# Side-chain changes in a nanobody against a Barnesiella SecDF-domain protein

The target was the SecDF P1 head subdomain domain-containing protein from Barnesiella.

Target sequence (possibly a single domain): MMNRFICIPLCLFLLSVCNPKKNERPNGWYYITDRVEDSISLEPIVTINDFEEIKLDSAENLKGKFIYQITGHVAADCVEKWADATEHSIGKRIGFVFQDEVICTPCINCRIETGSFAISAQDTDIKSIYWQIVRKIHSR

Starting nanobody, numbered sequentially along the chain: QVQLVESGGGLVQPGGRLRLSCAASGFTSTPDVTQWYRQSPGTERELVAAIFSPGDDTDYGDSVKGRFTISRDNAKTTVYLEMNSLKPEDTATYYCSALQNLKEYWGRGTQVTVSS

Computed backbone of the complex, before any changes:
Amino acid sequence: MMNRFICIPLCLFLLSVCNPKKNERPNGWYYITDRVEDSISLEPIVTINDFEEIKLDSAENLKGKFIYQITGHVAADCVEKWADATEHSIGKRIGFVFQDEVICTPCINCRIETGSFAISAQDTDIKSIYWQIVRKIHSR
Amino acid sequence: QVQLVESGGGLVQPGGRLRLSCAASGFTSTPDVTQWYRQSPGTERELVAAIFSPGDDTDYGDSVKGRFTISRDNAKTTVYLEMNSLKPEDTATYYCSALQNLKEYWGRGTQVTVSS
Repeated sequence: MMNRFICIPLCLFLLSVCNPKKNERPNGWYYITDRVEDSISLEPIVTINDFEEIKLDSAENLKGKFIYQITGHVAADCVEKWADATEHSIGKRIGFVFQDEVICTPCINCRIETGSFAISAQDTDIKSIYWQIVRKIHSR
Repeated sequence: QVQLVESGGGLVQPGGRLRLSCAASGFTSTPDVTQWYRQSPGTERELVAAIFSPGDDTDYGDSVKGRFTISRDNAKTTVYLEMNSLKPEDTATYYCSALQNLKEYWGRGTQVTVSS
């Protein structure tokens, strides 16, 4: 009796503290499953800890302004998983999630066997995301 | 082998200026980010400035905006920090750092002391 009453207030308080904002999902690539509401999968395809190489890259738009993107590939032991995930996603989108925010949702047109990816978004500070990825991986 | 070497530190009076240099060698291409950090004894490292490649966009810590300028030479092997209107609170060891290929490289640091 007493343990159940004591736990009820604490559980309610813990549920309040466990707001999604405090329990961030792993940063990484996810399936996109619902067109009406862009729902991301519960489990990631790969996380940023599965990245082997990334590079800050750019393209010029028609007005001559640089836009940044992150290009890279997953680690060798994730290449087959990435290829399978992209194959199952042909004609659909996958999403890159960073700090609970969907950064980009590219359409997948083929099985990607090299482990390659690109992260770009028009209204997002890609430089800041690149910087934070490197710091989070190295914990410096 | 990758190496970052800082220079240009020293003793300067309040209101003075210094130019720090970070010479990079051993990189196969221009680092994606080159940065200056500083640290005083008993504190955590603080970001001072960053320069990005490509495009040479810059970013600054709030405490140095408008006083410090980061730039890169035409050969893209040296990054500078121009420090103007120096204050005693700018006293620190200044470290050059570069980010490339999910790796973070650090120099040994150069001391800047602002004192009357």

All structures and binding effects here came from computation, not measurement.

## Candidate 1: D56I

The predicted interaction between the target and the D56I variant was essentially unaffected. In CDR2, Asp56 only grazed target Tyr68, and isoleucine found no steady partner, so there was probably little to lose. The starting nanobody remained the parent sequence.

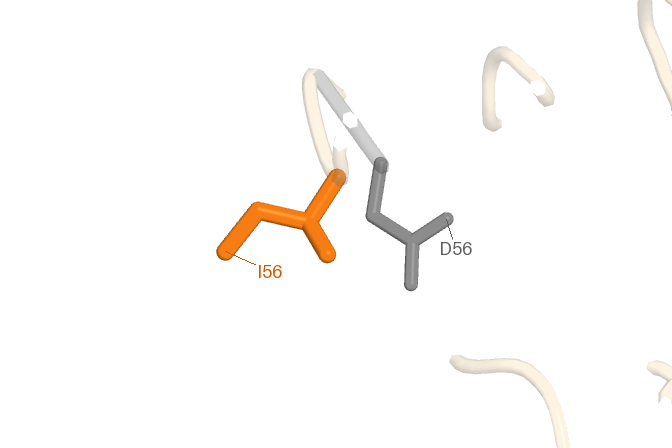
D56I, with the old side chain gray and the new one orange; target residues, blue in other close-ups, are too distant to appear. Throughout, dashed lines are the polar contacts of just the one model drawn; a bond that most other predictions lack is treated as absent in the text.

## Candidate 2: D32F

What D32F did to predicted binding was weaken it greatly. In CDR1, Asp32 had formed a salt bridge with target Lys55 and hydrogen bonds to target Tyr130 and the Leu56 backbone. The variant could not be placed confidently, plausibly because a phenyl ring can make none of those bonds.

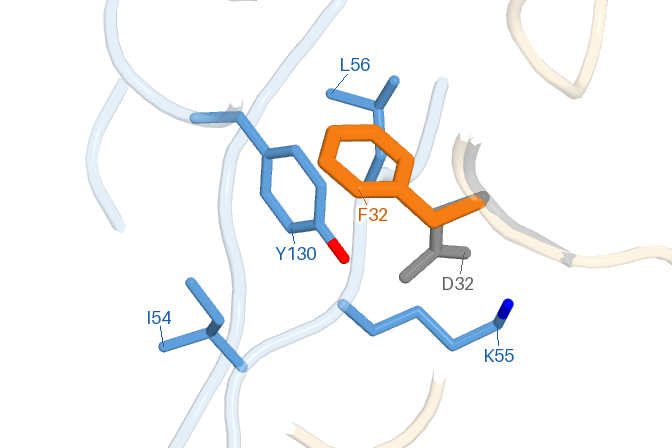
D32F overlaid on the parent's pose, with target Ile54, Lys55, Leu56 and Tyr130.

## Candidate 3: G55D/L99P/K103R

The prediction for G55D/L99P/K103R was strongly affinity-reducing. Leu99 in CDR3 had rested against target Trp131 and Val134, while binder Gly55 and Lys103 merely brushed target Tyr68 and His138, respectively. No reliable complex emerged. Proline may have removed hydrophobic packing and bent the loop, but its effect was not isolated.

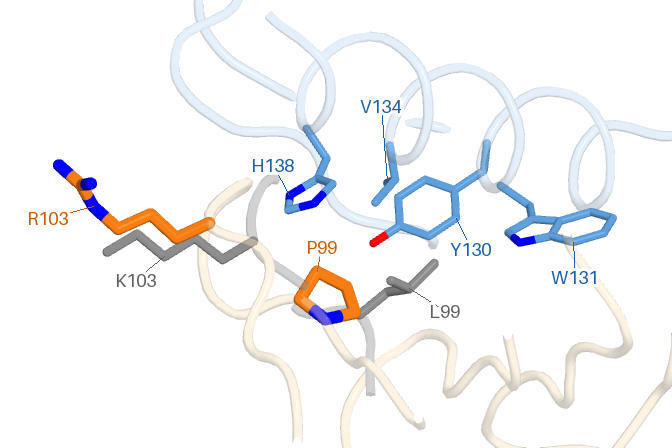
L99P and K103R, with target Tyr130, Trp131, Val134 and His138.

## Candidate 4: S29G/V33G

With S29G/V33G, the binder's modelled hold on the target loosened sharply. In CDR1, Ser29 had skimmed target Lys55, and Val33 had leaned on target Tyr130. The variant's placement was uncertain. Glycines could both remove that packing and make the loop around binder Asp32 too flexible.

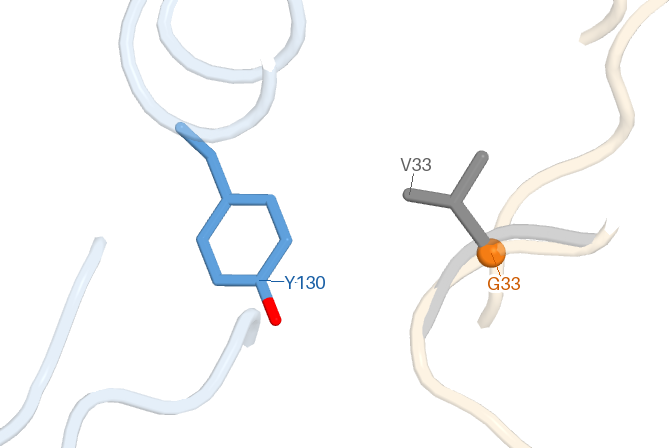
V33G overlaid on the parent's pose, with target Tyr130.

## Candidate 5: D32N/K103N

The computed interaction benefited from D32N/K103N, and this became the parent sequence. Binder Asn32 gave up the salt bridge to target Lys55 but kept the hydrogen bonds to Tyr130 and the Leu56 backbone, suggesting that charge was dispensable. CDR3 position 103 stayed peripheral.

Elsewhere, binder Asn101 gained hydrogen bonds to target Ile54 and Tyr130, and packing against target Trp131 shifted from binder Gln35, Leu47 and Ala50 to Val33. Neither change could be credited alone.

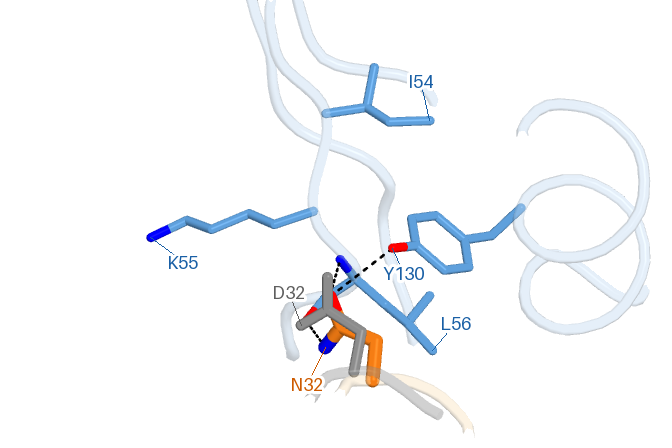
D32N, with target Ile54, Lys55, Leu56 and Tyr130.

## Candidate 6: F52E

F52E was predicted to weaken binding severely. Phe52 in CDR2 had lain against target Lys127. Although glutamate might pair with lysine, no convincing arrangement emerged, which suggested that the ring's nonpolar surface mattered more than an opposite charge.

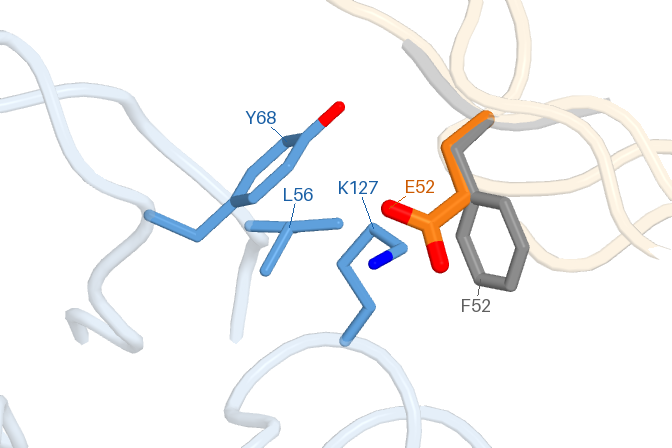
F52E overlaid on the parent's pose, with target Leu56, Tyr68 and Lys127.

## Candidate 7: N32F

The computed verdict on N32F was strongly affinity-reducing. Binder Asn32 had hydrogen-bonded to target Leu56 and Tyr130, and phenylalanine again left no trustworthy complex. With no salt bridge at stake this time, lost hydrogen bonds or excess bulk were the likelier causes.

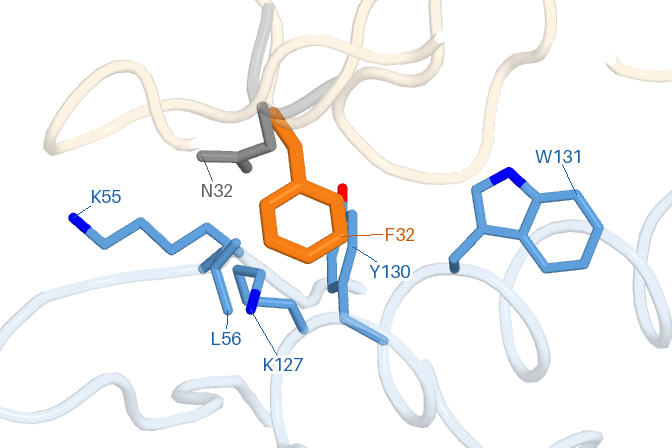
N32F overlaid on the parent's pose, with target Lys55, Leu56, Lys127, Tyr130 and Trp131.

## Candidate 8: L102I

With L102I, the binder's predicted hold tightened, and the change was carried forward. In the parent sequence, CDR3 Leu102 had contacted target Glu52 and Ile54. Isoleucine instead met Glu52, Glu53 and Ile137, and its backbone hydrogen-bonded to target His138. Its different branching may have seated this loop better between the target's strand and helix.

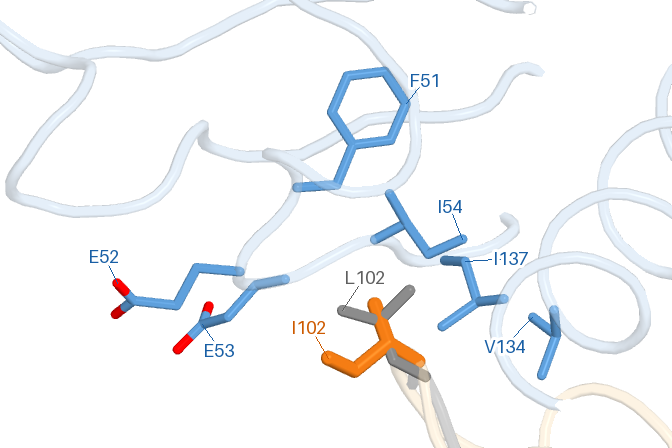
L102I, with target Phe51, Glu52, Glu53, Ile54, Val134 and Ile137.

## Candidate 9: N32L

The modelled interaction between the target and the N32L variant suffered badly. Leucine is close to asparagine in size but cannot reproduce its side-chain hydrogen bonds to target Leu56 and Tyr130. The lack of a dependable pose therefore pointed to polarity, beyond size alone.

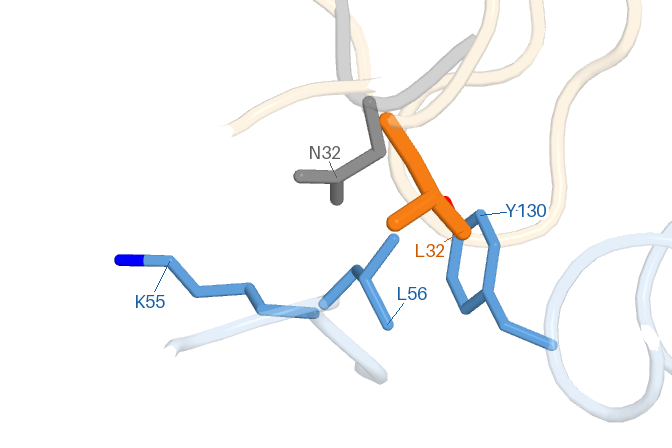
N32L overlaid on the parent's pose, with target Lys55, Leu56 and Tyr130.

## Candidate 10: N32I/V33F/N103H

What N32I/V33F/N103H did to computed binding was weaken it drastically. The binder lost its hydrogen-bonding Asn32, gained bulk at position 33 beside target Tyr130, and changed a marginal contact near target Val134 and His138. It could not be positioned reliably. Losing Asn32 might have sufficed, leaving the other changes hard to judge.

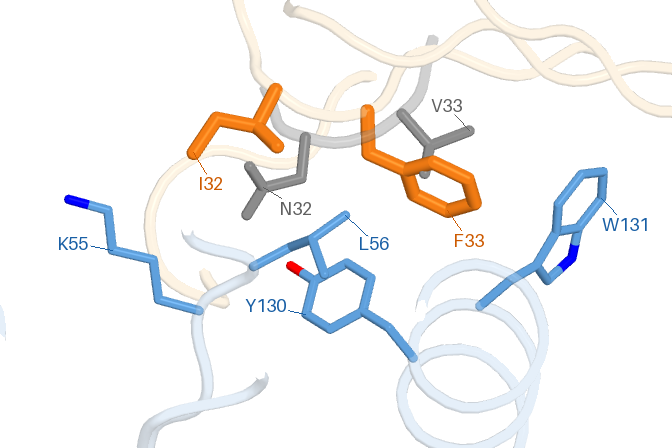
N32I and V33F, with target Lys55, Leu56, Tyr130 and Trp131.

## Candidate 11: G55I

The prediction for G55I was affinity-enhancing, and it joined the parent sequence. CDR2 Gly55 had hardly reached target Tyr68, whereas isoleucine nestled against Ser58, Phe66, Ile67 and Tyr68. Covering this largely hydrophobic patch probably explained the gain. Binder Phe52 also picked up packing with target Leu56 and Tyr68, and replaced binder Pro54 in making a backbone hydrogen bond to Tyr68.

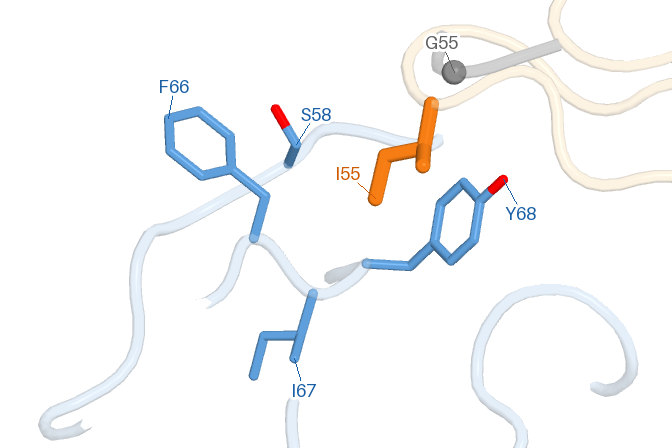
G55I, with target Ser58, Phe66, Ile67 and Tyr68.

## Candidate 12: N103R

With N103R, the binder's expected hold was about unchanged. Arginine, like asparagine, only brushed target Val134, and its charge apparently found no partner. The change was not kept.

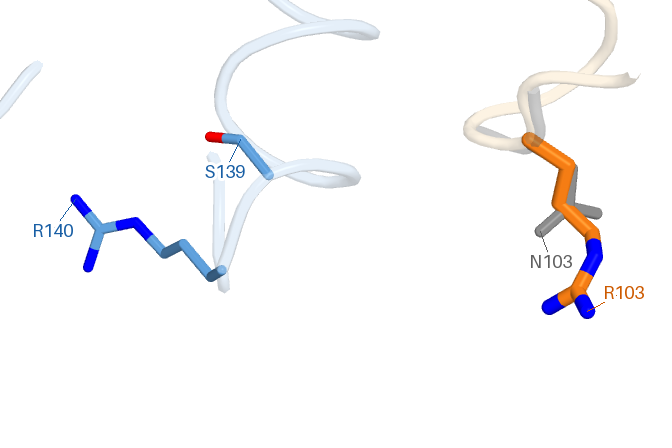
N103R, with target Ser139 and Arg140.

## Candidate 13: I102L/N103R

The predicted interaction was largely unaffected by I102L/N103R, so the parent sequence stood. Binder Leu102 retained contact with target Glu52, Ile54 and Ile137, adding Phe51 and a backbone hydrogen bond to His138, while binder Arg103 stayed marginal. Since N103R alone was neutral, leucine and isoleucine seemed interchangeable in this background.

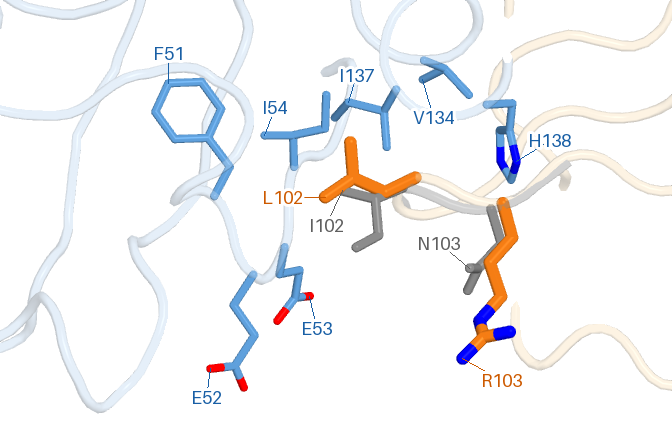
I102L and N103R, with target residues including Phe51, Glu52, Ile54, Ile137 and His138.

## Candidate 14: D59F/N101K/E104M

D59F/N101K/E104M weakened modelled binding. CDR2 Asp59 had grazed target Lys127, whereas phenylalanine reached Trp131. In CDR3, Lys101 gained a salt bridge to target Glu53 but lost the hydrogen bond to the Ile54 backbone. Binder Met104 lay against target Val134, Arg135 and His138, without glutamate's salt bridge to Arg135.

Binder Phe52 and Asp57 also lost backbone hydrogen bonds to target Tyr68. The new contacts apparently did not repay the polar ones lost, though no single change could be blamed.

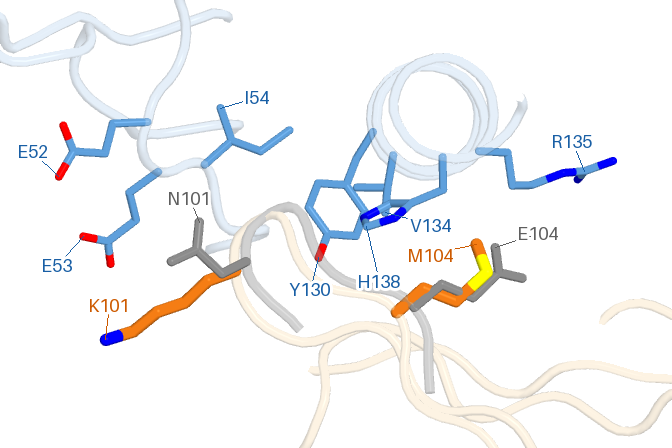
N101K and E104M, with target residues including Glu53, Ile54, Val134, Arg135 and His138.

## Candidate 15: I55R/N103S/E104F

The computed verdict on I55R/N103S/E104F was strongly affinity-reducing. Besides altering peripheral Asn103, it replaced the binder's Ile55, which had covered the patch around target Phe66, and its Glu104, which had paired with target Arg135. No credible complex resulted, and either loss could have contributed.

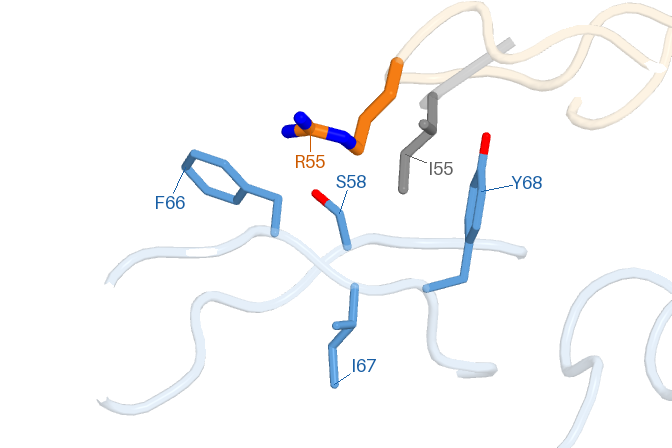
I55R, with target Ser58, Phe66, Ile67 and Tyr68.

## Candidate 16: N32D/T34M/I102L

With N32D/T34M/I102L, the predicted hold tightened, giving a new parent sequence. Binder Asp32 kept the hydrogen bonds to target Leu56 and Tyr130 and regained packing against Lys55. Binder Leu102 added target Phe51 and Glu53, plus a backbone hydrogen bond to His138.

CDR1 position 34 had no steady target contact before or after, so any effect there was presumably indirect. Binder Val33 lost its contact with target Trp131, and binder Asn101 its bond to target Tyr130. The gain could be assigned only to the combination.

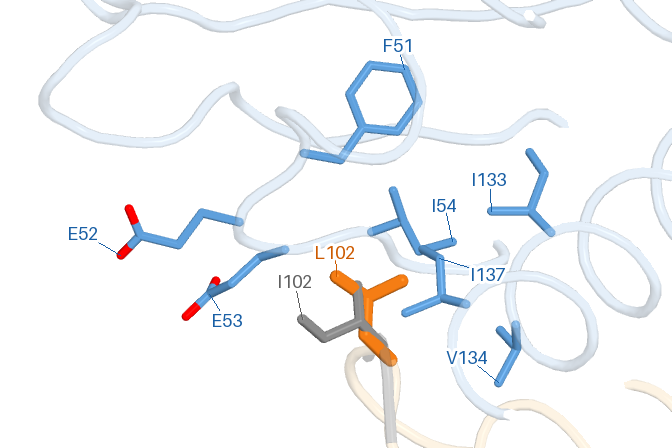
I102L, with target residues including Phe51, Glu52, Glu53, Ile54 and Ile137.

## Candidate 17: D56Y/D59Y

The computed interaction between the target and the D56Y/D59Y variant suffered heavily. In CDR2, position 56 still only skimmed target Tyr68, and position 59 lost a faint touch on target Lys127. These contacts did not explain so large a drop.

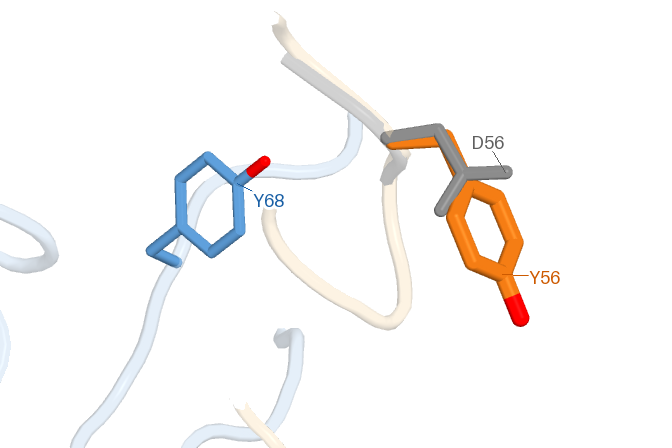
D56Y, with target Tyr68.

## Candidate 18: M34V/I55R/N103K

What M34V/I55R/N103K did to predicted binding was weaken it greatly. Binder Val34 had no steady contact, and Lys103 remained peripheral. Binder Arg55 kept target Phe66 and Tyr68 but lost Ser58 and Ile67, while binder Phe52 and Asp57 lost their backbone hydrogen bonds to Tyr68. A charge on this hydrophobic patch was a plausible cause, although I55R was never tried alone.

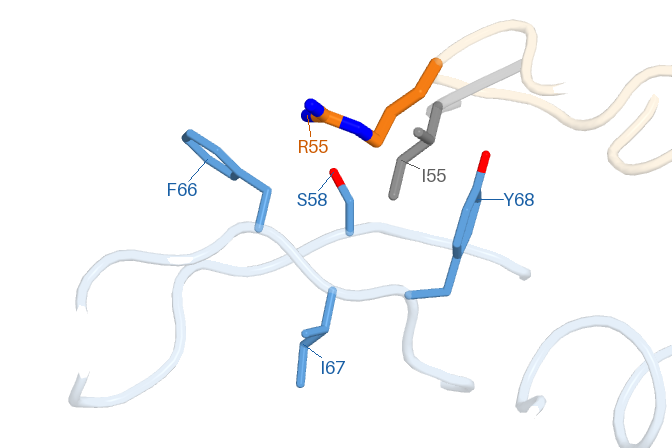
I55R, with target Ser58, Phe66, Ile67 and Tyr68.

## What this target wants from a binder

Candidate 16 was the best design, with far better predicted binding than the start and a confidently modelled interface. Positions 32 and 102 had reverted, leaving T34M/G55I/K103N as the net changes.

Final sequence: QVQLVESGGGLVQPGGRLRLSCAASGFTSTPDVMQWYRQSPGTERELVAAIFSPIDDTDYGDSVKGRFTISRDNAKTTVYLEMNSLKPEDTATYYCSALQNLNEYWGRGTQVTVSS

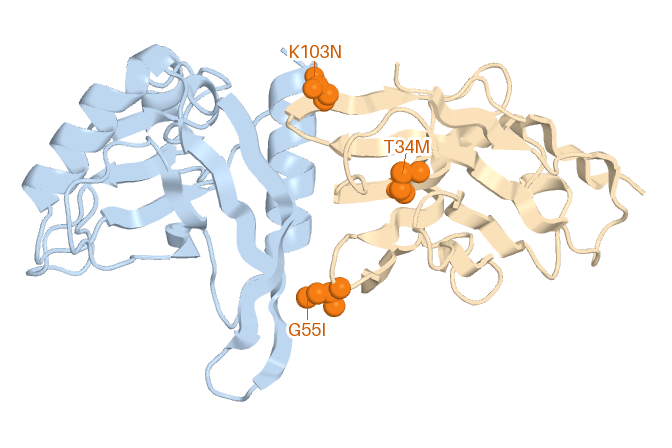
The final complex, with the target pale blue, the binder pale orange and side chains that differ from the start as orange spheres.

The predictions favored a small hydrogen-bonding residue, aspartate or asparagine, at binder position 32, facing target Tyr130 and the Leu56 backbone. They also favored nonpolar packing from the binder: Phe52 against target Lys127 and Tyr68, Ile55 on target Phe66, Ile67 and Tyr68, and leucine or isoleucine at 102 beside target Glu52 and Ile137.

Binder Val33 and Leu99 on the target helix, Asn101 beside the strand, and Glu104 paired with target Arg135 looked worth keeping, though they were changed only in combinations. Binder position 103 tolerated asparagine or arginine.

The predictions argued against hydrophobic residues at binder position 32 and glutamate at 52. Less directly, they disfavored charge at 55, proline at 99, paired glycines at 29 and 33, and paired tyrosines at 56 and 59.